Student: The target is the TusC homolog from Vibrio.

Target sequence: MSQITFVFQTAPHATSSGREGIDALLATSALTDDISVVFLAEGVAHLLSGQDTRAIRTKNYSPMIKLFDLYDIENVYVCQQSLDDLGLNDAEMVIQAKPCTLQELTAMMRASKKIVHF

Starting minibinder: SKELTGKLEFRLYKDENGENRLELVLKDKNGEELIKLVYKTEGVSSEDDSYETEEVPLERVMKKLSEKYKEKLGDRFEKIFEKARKKLEERQ

Computed backbone of the complex, before any changes:
Amino acid sequence: MSQITFVFQTAPHATSSGREGIDALLATSALTDDISVVFLAEGVAHLLSGQDTRAIRTKNYSPMIKLFDLYDIENVYVCQQSLDDLGLNDAEMVIQAKPCTLQELTAMMRASKKIVHF
Amino acid sequence: SKELTGKLEFRLYKDENGENRLELVLKDKNGEELIKLVYKTEGVSSEDDSYETEEVPLERVMKKLSEKYKEKLGDRFEKIFEKARKKLEERQ
Repeated sequence: MSQITFVFQTAPHATSSGREGIDALLATSALTDDISVVFLAEGVAHLLSGQDTRAIRTKNYSPMIKLFDLYDIENVYVCQQSLDDLGLNDAEMVIQAKPCTLQELTAMMRASKKIVHF
Repeated sequence: SKELTGKLEFRLYKDENGENRLELVLKDKNGEELIKLVYKTEGVSSEDDSYETEEVPLERVMKKLSEKYKEKLGDRFEKIFEKARKKLEERQ
């Protein structure tokens, strides 16, 4: 059960909040292990490799997201419905996030002490 | 001897322009703010204004933050870390 869940729900190029959220996540990981990360809606685009162009033509924050393993950030989830809706099931991803249903993500968020959206 | 400890606090607020902000504040046992980082956020579910972690060893945290942030975030955060390190040294 995670105490803090970081939710990335906006596209990486639409606002700066996604980059801000990744920075905050990495800082928090120095202080606690009880972190979950959720990518949903347009936020799933953060996971795209810089070479994937089929659904969204964007550069992502892949160097920082690739560091999740180094920072012991292992509870990383992606919304399967969002991947389906955006046509990203075959897209190349920079890390292997765990696919979850919306119901599973909702339960996980309800169990968190704090949920922060980006 | 005992290690100095502190807590990380998450603060959420709207700034003067109505934008949602997340503050990450590392505090010592006396509540003094050693590091404050401010980020843009899209908001909070579940309506809590703040949250604190359990106590953590500050020297270990400062080392991890310096190593992780210096590699990826550059010089702007190095000033923040040096200020916090100086405050910890004054408490020893």

Tutor: All the structures and outcomes here are computed predictions, not experimental measurements.

Student: The binder's loop residue T41 hydrogen-bonds to the backbone of target H117 and rests against F118, while L73, in the binder's first helix, grazes target D23 and M64. Any binding benefit from T41Y with L73Y?

Tutor: None. The pair is a predicted liability, so the starting design remains the running best. The variant has no reliable placement on the target. Tyrosine may be too bulky for the loop, but either mutation could be responsible.

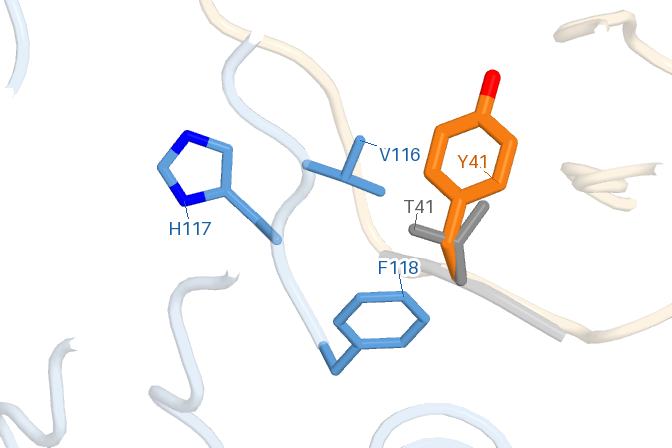
T41Y beside target V116, H117 and F118, with the old side chain gray, the new one orange and target residues blue. Only one of the repeated predictions is pictured each time, with dashes for its possible hydrogen bonds; only those that persist from model to model count as bonds in the text.

Student: On the binder's strands, E42 touches target T10 and F118 and hydrogen-bonds to S17 and the H117 backbone, while D48 makes a backbone hydrogen bond with target K114. Any binding penalty from E42N with D48Y?

Tutor: None predicted, and no bonus either, so neither is kept. N42 preserves both hydrogen bonds and adds one to target T10, while Y48 makes no lasting contact. The preserved bonds may explain the tolerance.

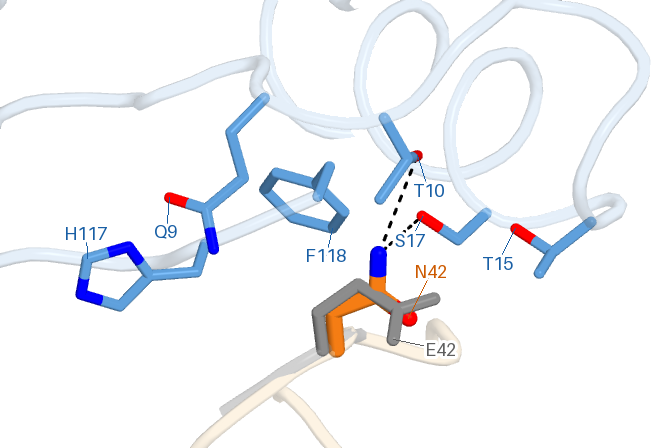
E42N among target T10, S17, H117 and F118.

Student: L8, in the binder's first strand, lies against target T28 and L31. What happens to binding in the L8G variant?

Tutor: It is predicted to go up, making this the running best. G8 only brushes target L31, but binder F10 now reaches target L31 and T32, and binder L12 meets target V116. Removing the leucine may give its neighbors room to settle against the target.

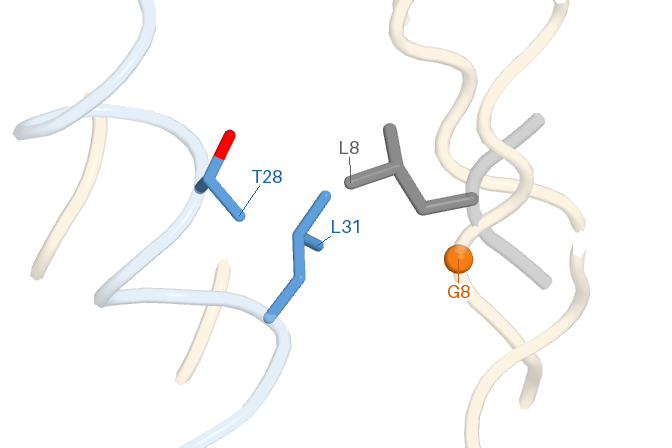
L8G next to target T28 and L31.

Student: In the binder's first helix, K68 leans on target Y71, and Y69 on target A27. Any binding benefit from K68V with Y69L?

Tutor: Yes, a predicted benefit, and both join the running best. V68 touches target L26 as well as Y71, L69 has no stable contact, and binder K72 now meets target D23. A compact nonpolar valine plausibly suits the leucine and aromatic ring it faces, though the two mutations' effects cannot be separated.

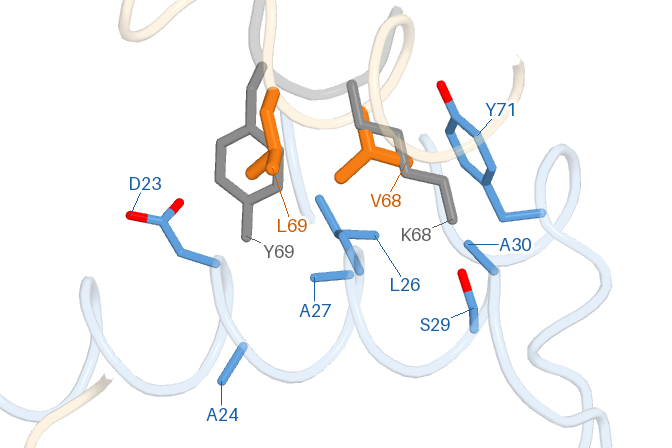
K68V and Y69L opposite target D23, L26, A27 and Y71.

Student: Binder G43 and S45 pair backbone to backbone with target H117 and I115, respectively. The serine also touches I115 and hydrogen-bonds to H117. Any binding penalty from G43Y with S45Y?

Tutor: Neither a penalty nor a bonus is predicted, so the running best stands. Each tyrosine keeps the backbone pairing and lies against its partner, though the serine's bond to target H117 is gone. This stretch probably depends more on its backbone than on its side chains.

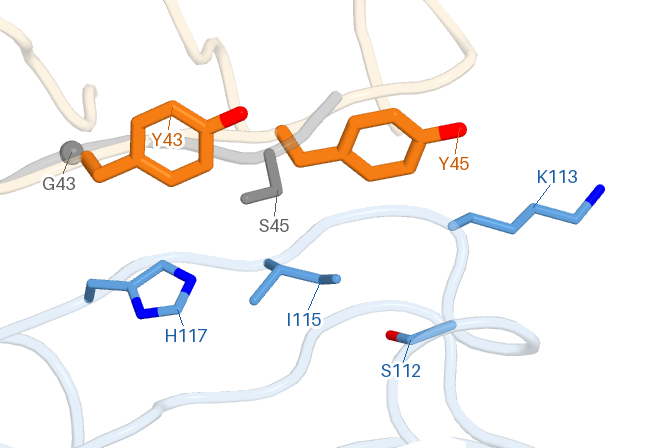
G43Y and S45Y along target K113, I115 and H117.

Student: Binder L22, in the second strand, lightly touches target F6, A24 and V116. Binder L65, in the first helix, sits against target A27 and A30. What happens to binding with L22P and L65Q?

Tutor: It is predicted to fall sharply, and both are dropped. No trustworthy bound arrangement emerges. Proline lacks the backbone NH used in strand pairing, and glutamine brings a polar group to two alanines, so either or both could do the damage.

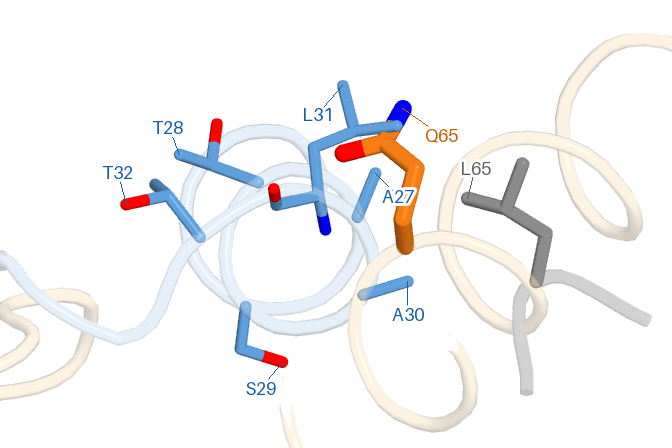
L65Q, laid onto the running best's pose, near target A27, A30 and L31.

Student: On the binder's strands, F10 presses on target T28 and L31, and D48 still has its backbone bond with target K114. Any binding benefit from F10I with D48A?

Tutor: Yes, a predicted benefit, and this becomes the running best. I10 just skims target I4, T28 and T32, and A48 has no persistent contact. However, binder Y39 gains contact with target E20 and A27, and binder R60 hydrogen-bonds to the backbone of target S29. Losing the ring may let the surrounding surfaces fit better, although D48A could contribute.

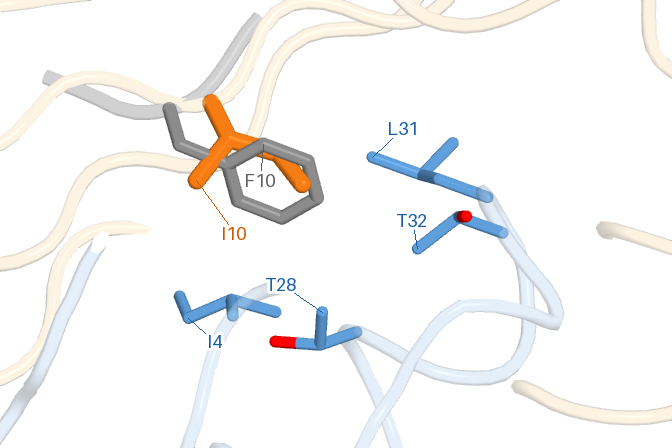
F10I facing target I4, T28, L31 and T32.

Student: E71, in the binder's first helix, has no regular partner on the target. Any binding penalty from E71D?

Tutor: None predicted, and no bonus, so E71 stays. Aspartate also finds no partner, and shortening a side chain outside the interface while keeping its charge probably changes little.

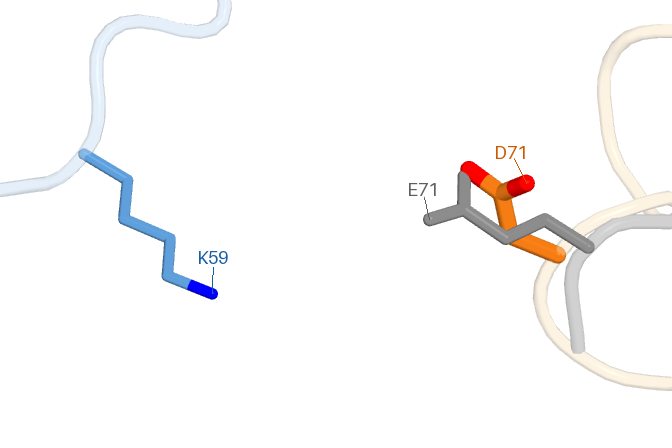
E71D shown with target K59.

Student: Binder V68 now nestles against target D23, L26 and Y71. What happens to binding in the V68W variant?

Tutor: It is expected to go down, so valine stays. Tryptophan hydrogen-bonds to target D23 and touches L26 and M64, but loses Y71. The large ring seems to fit this spot less well, and a new hydrogen bond apparently does not compensate.

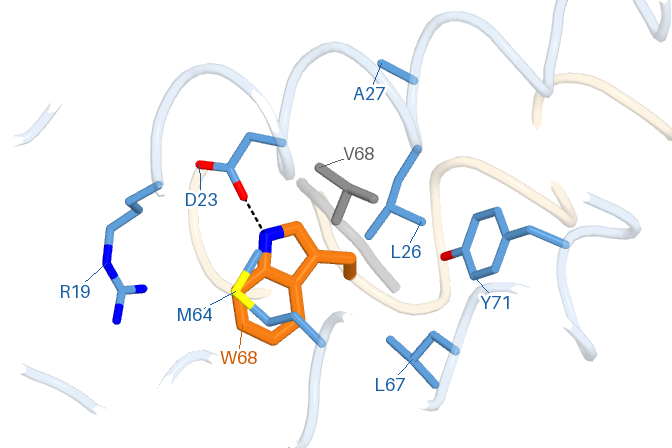
V68W among target D23, L26, M64 and Y71.

Student: D49, in the binder's fifth strand, makes no consistent target contact. Any binding benefit from D49Q?

Tutor: No predicted benefit and no harm, so it is not carried forward. Glutamine does not engage the target either, suggesting that the charge here matters little.

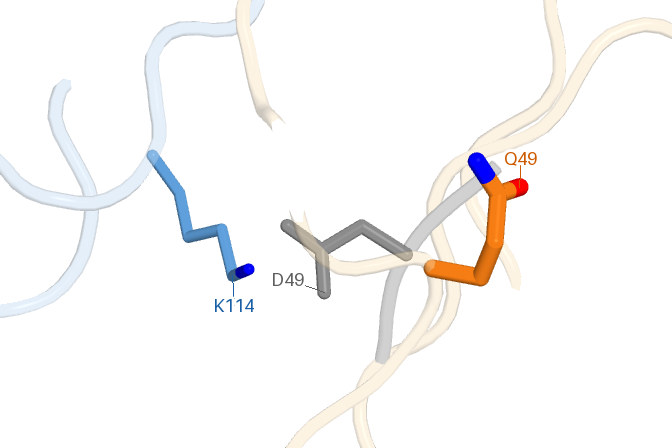
D49Q shown with target K114.

Student: Binder I10 skims target I4, T28 and T32, and binder L65 covers target A27 and A30. Any binding penalty from I10V with L65V?

Tutor: Yes, a predicted penalty, and the running best is unchanged. V10 only grazes target I4, and V65 only target A30. Binder K64 also loses its salt bridge to target D72. Both replacements are nonpolar, so insufficient reach at one or both positions is a likely cause.

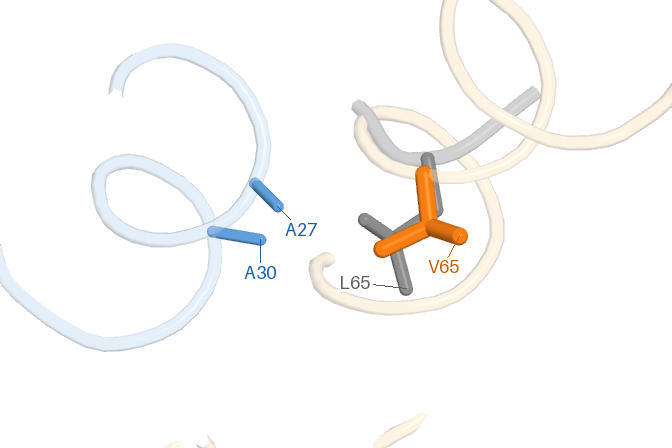
L65V opposite target A27 and A30.

Student: Binder I10 has those same light contacts, and binder L69 has no steady ones. What happens to binding when I10F and L69Y restore the starting residues?

Tutor: It is predicted to drop, so neither returns. F10 presses against target I4, T28, L31 and T32, and Y69 brushes target A27. Meanwhile, binder L24 loses target L31, and binder Y39 loses target E20 and A27. One or both rings may hold neighboring side chains away from the target helix.

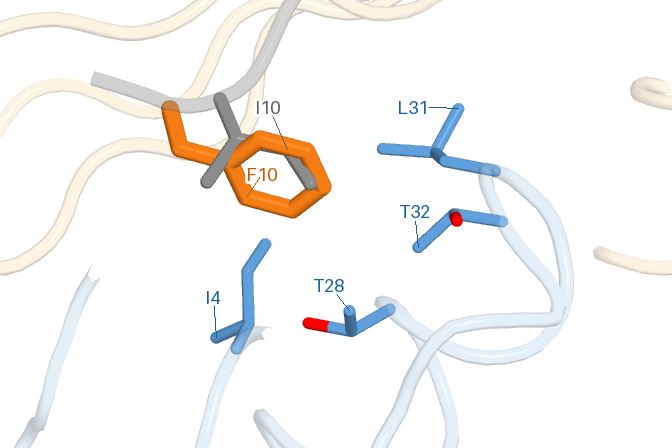
I10F beside target I4, T28, L31 and T32.

Student: Y39, in the binder's third strand, spans target E20, D23, A24 and A27, while binder L65 rests on target A27 and A30. Any binding benefit from Y39F with L65R?

Tutor: None. The pair is a predicted liability and is set aside. F39 keeps the tyrosine's contacts, but R65 leaves the alanines and makes a backbone hydrogen bond with target Y71. A charged side chain probably suits that small nonpolar patch poorly.

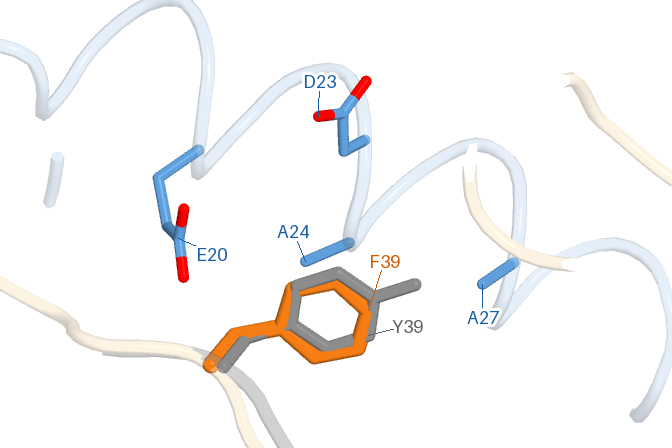
Y39F against target E20, D23, A24 and A27.

Student: Binder K40, in the third strand, touches target E20 and makes a backbone hydrogen bond with it. Binder K64, in the first helix, hydrogen-bonds to target S29 and Y71, touches A30 and forms a salt bridge with D72. Any binding penalty from K40S with K64T?

Tutor: None predicted, and no bonus, so both lysines stay. S40 keeps the backbone bond, while T64 still touches target A30 and Y71 but gives up the polar links. Those may be worth little, perhaps because water competes for them.

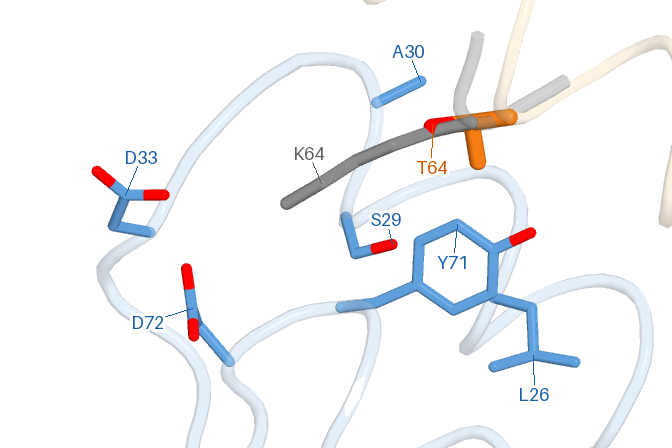
K64T near target S29, A30, Y71 and D72.

Student: Binder Y39 still lies across target E20, D23, A24 and A27, and K79, in the binder's second helix, has no stable target contact. What happens to binding with Y39F and K79E?

Tutor: It is expected to stay put, and neither is adopted. F39 holds the same contacts, and E79 gains none. The hydroxyl looks dispensable, which points to L65R as the likely liability when it accompanies Y39F.

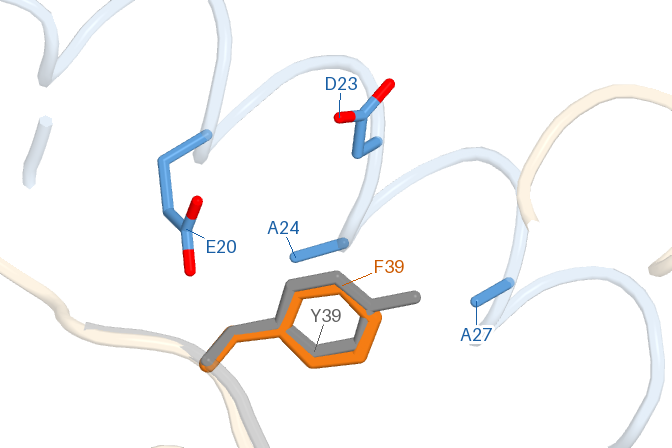
Y39F alongside target E20, D23, A24 and A27.

Student: Binder G43 pairs with the backbone of target H117, and the binder's loop residue T53 touches target L31. Any binding benefit from G43S with T53I?

Tutor: No benefit and no harm are predicted, so the running best holds. S43 keeps the pairing, and I53 lightly touches target L31 and T32. Glycine, tyrosine and serine all appear acceptable at position 43, as expected of a backbone contact.

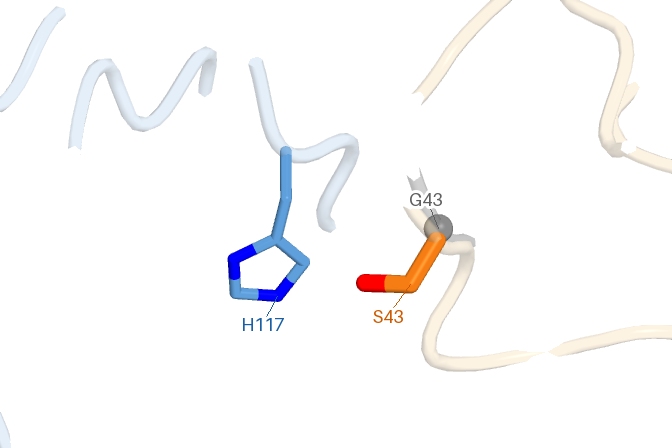
G43S next to target H117.

Student: Which design is best overall?

Tutor: The one carrying L8G, F10I, D48A, K68V and Y69L. Its predicted binding is far better than the starting design's, and its interface is modelled with confidence.

Final sequence: SKELTGKGEIRLYKDENGENRLELVLKDKNGEELIKLVYKTEGVSSEADSYETEEVPLERVMKKLSEVLKEKLGDRFEKIFEKARKKLEERQ

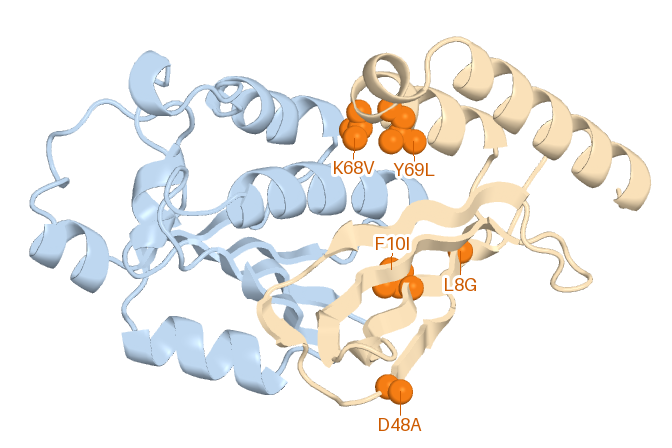
The whole final complex, with the target pale blue, the binder pale orange and side chains that differ from the start as orange spheres.

Student: So what does this target want from a binder?

Tutor: The predictions favor a binder that engages two surfaces. Along the target's last strand, binder positions 42, 43 and 45 pair with the backbone of target H117 and I115 and accept varied side chains. Nearby, binder L12 and T41 cover target V116, and binder L22 meets target F6.

Along the target helix from E20 to L31, the predictions favor closely fitting, mostly nonpolar binder side chains: an aromatic ring at 39, leucines at 24 and 65, and a compact valine at 68. They also prefer less bulk around these, with glycine at 8 and, on the evidence of paired mutations, isoleucine at 10 and leucine at 69. Binder R60, K64 and K72 form salt bridges with target D33, D72 and D23, though the one from K64 appears optional.

The predictions argue against tryptophan at binder position 68. Less certainly, because these mutations come in pairs, they also discourage a shorter, polar or charged residue at 65, proline in the strand at 22 and a bulky ring at 41.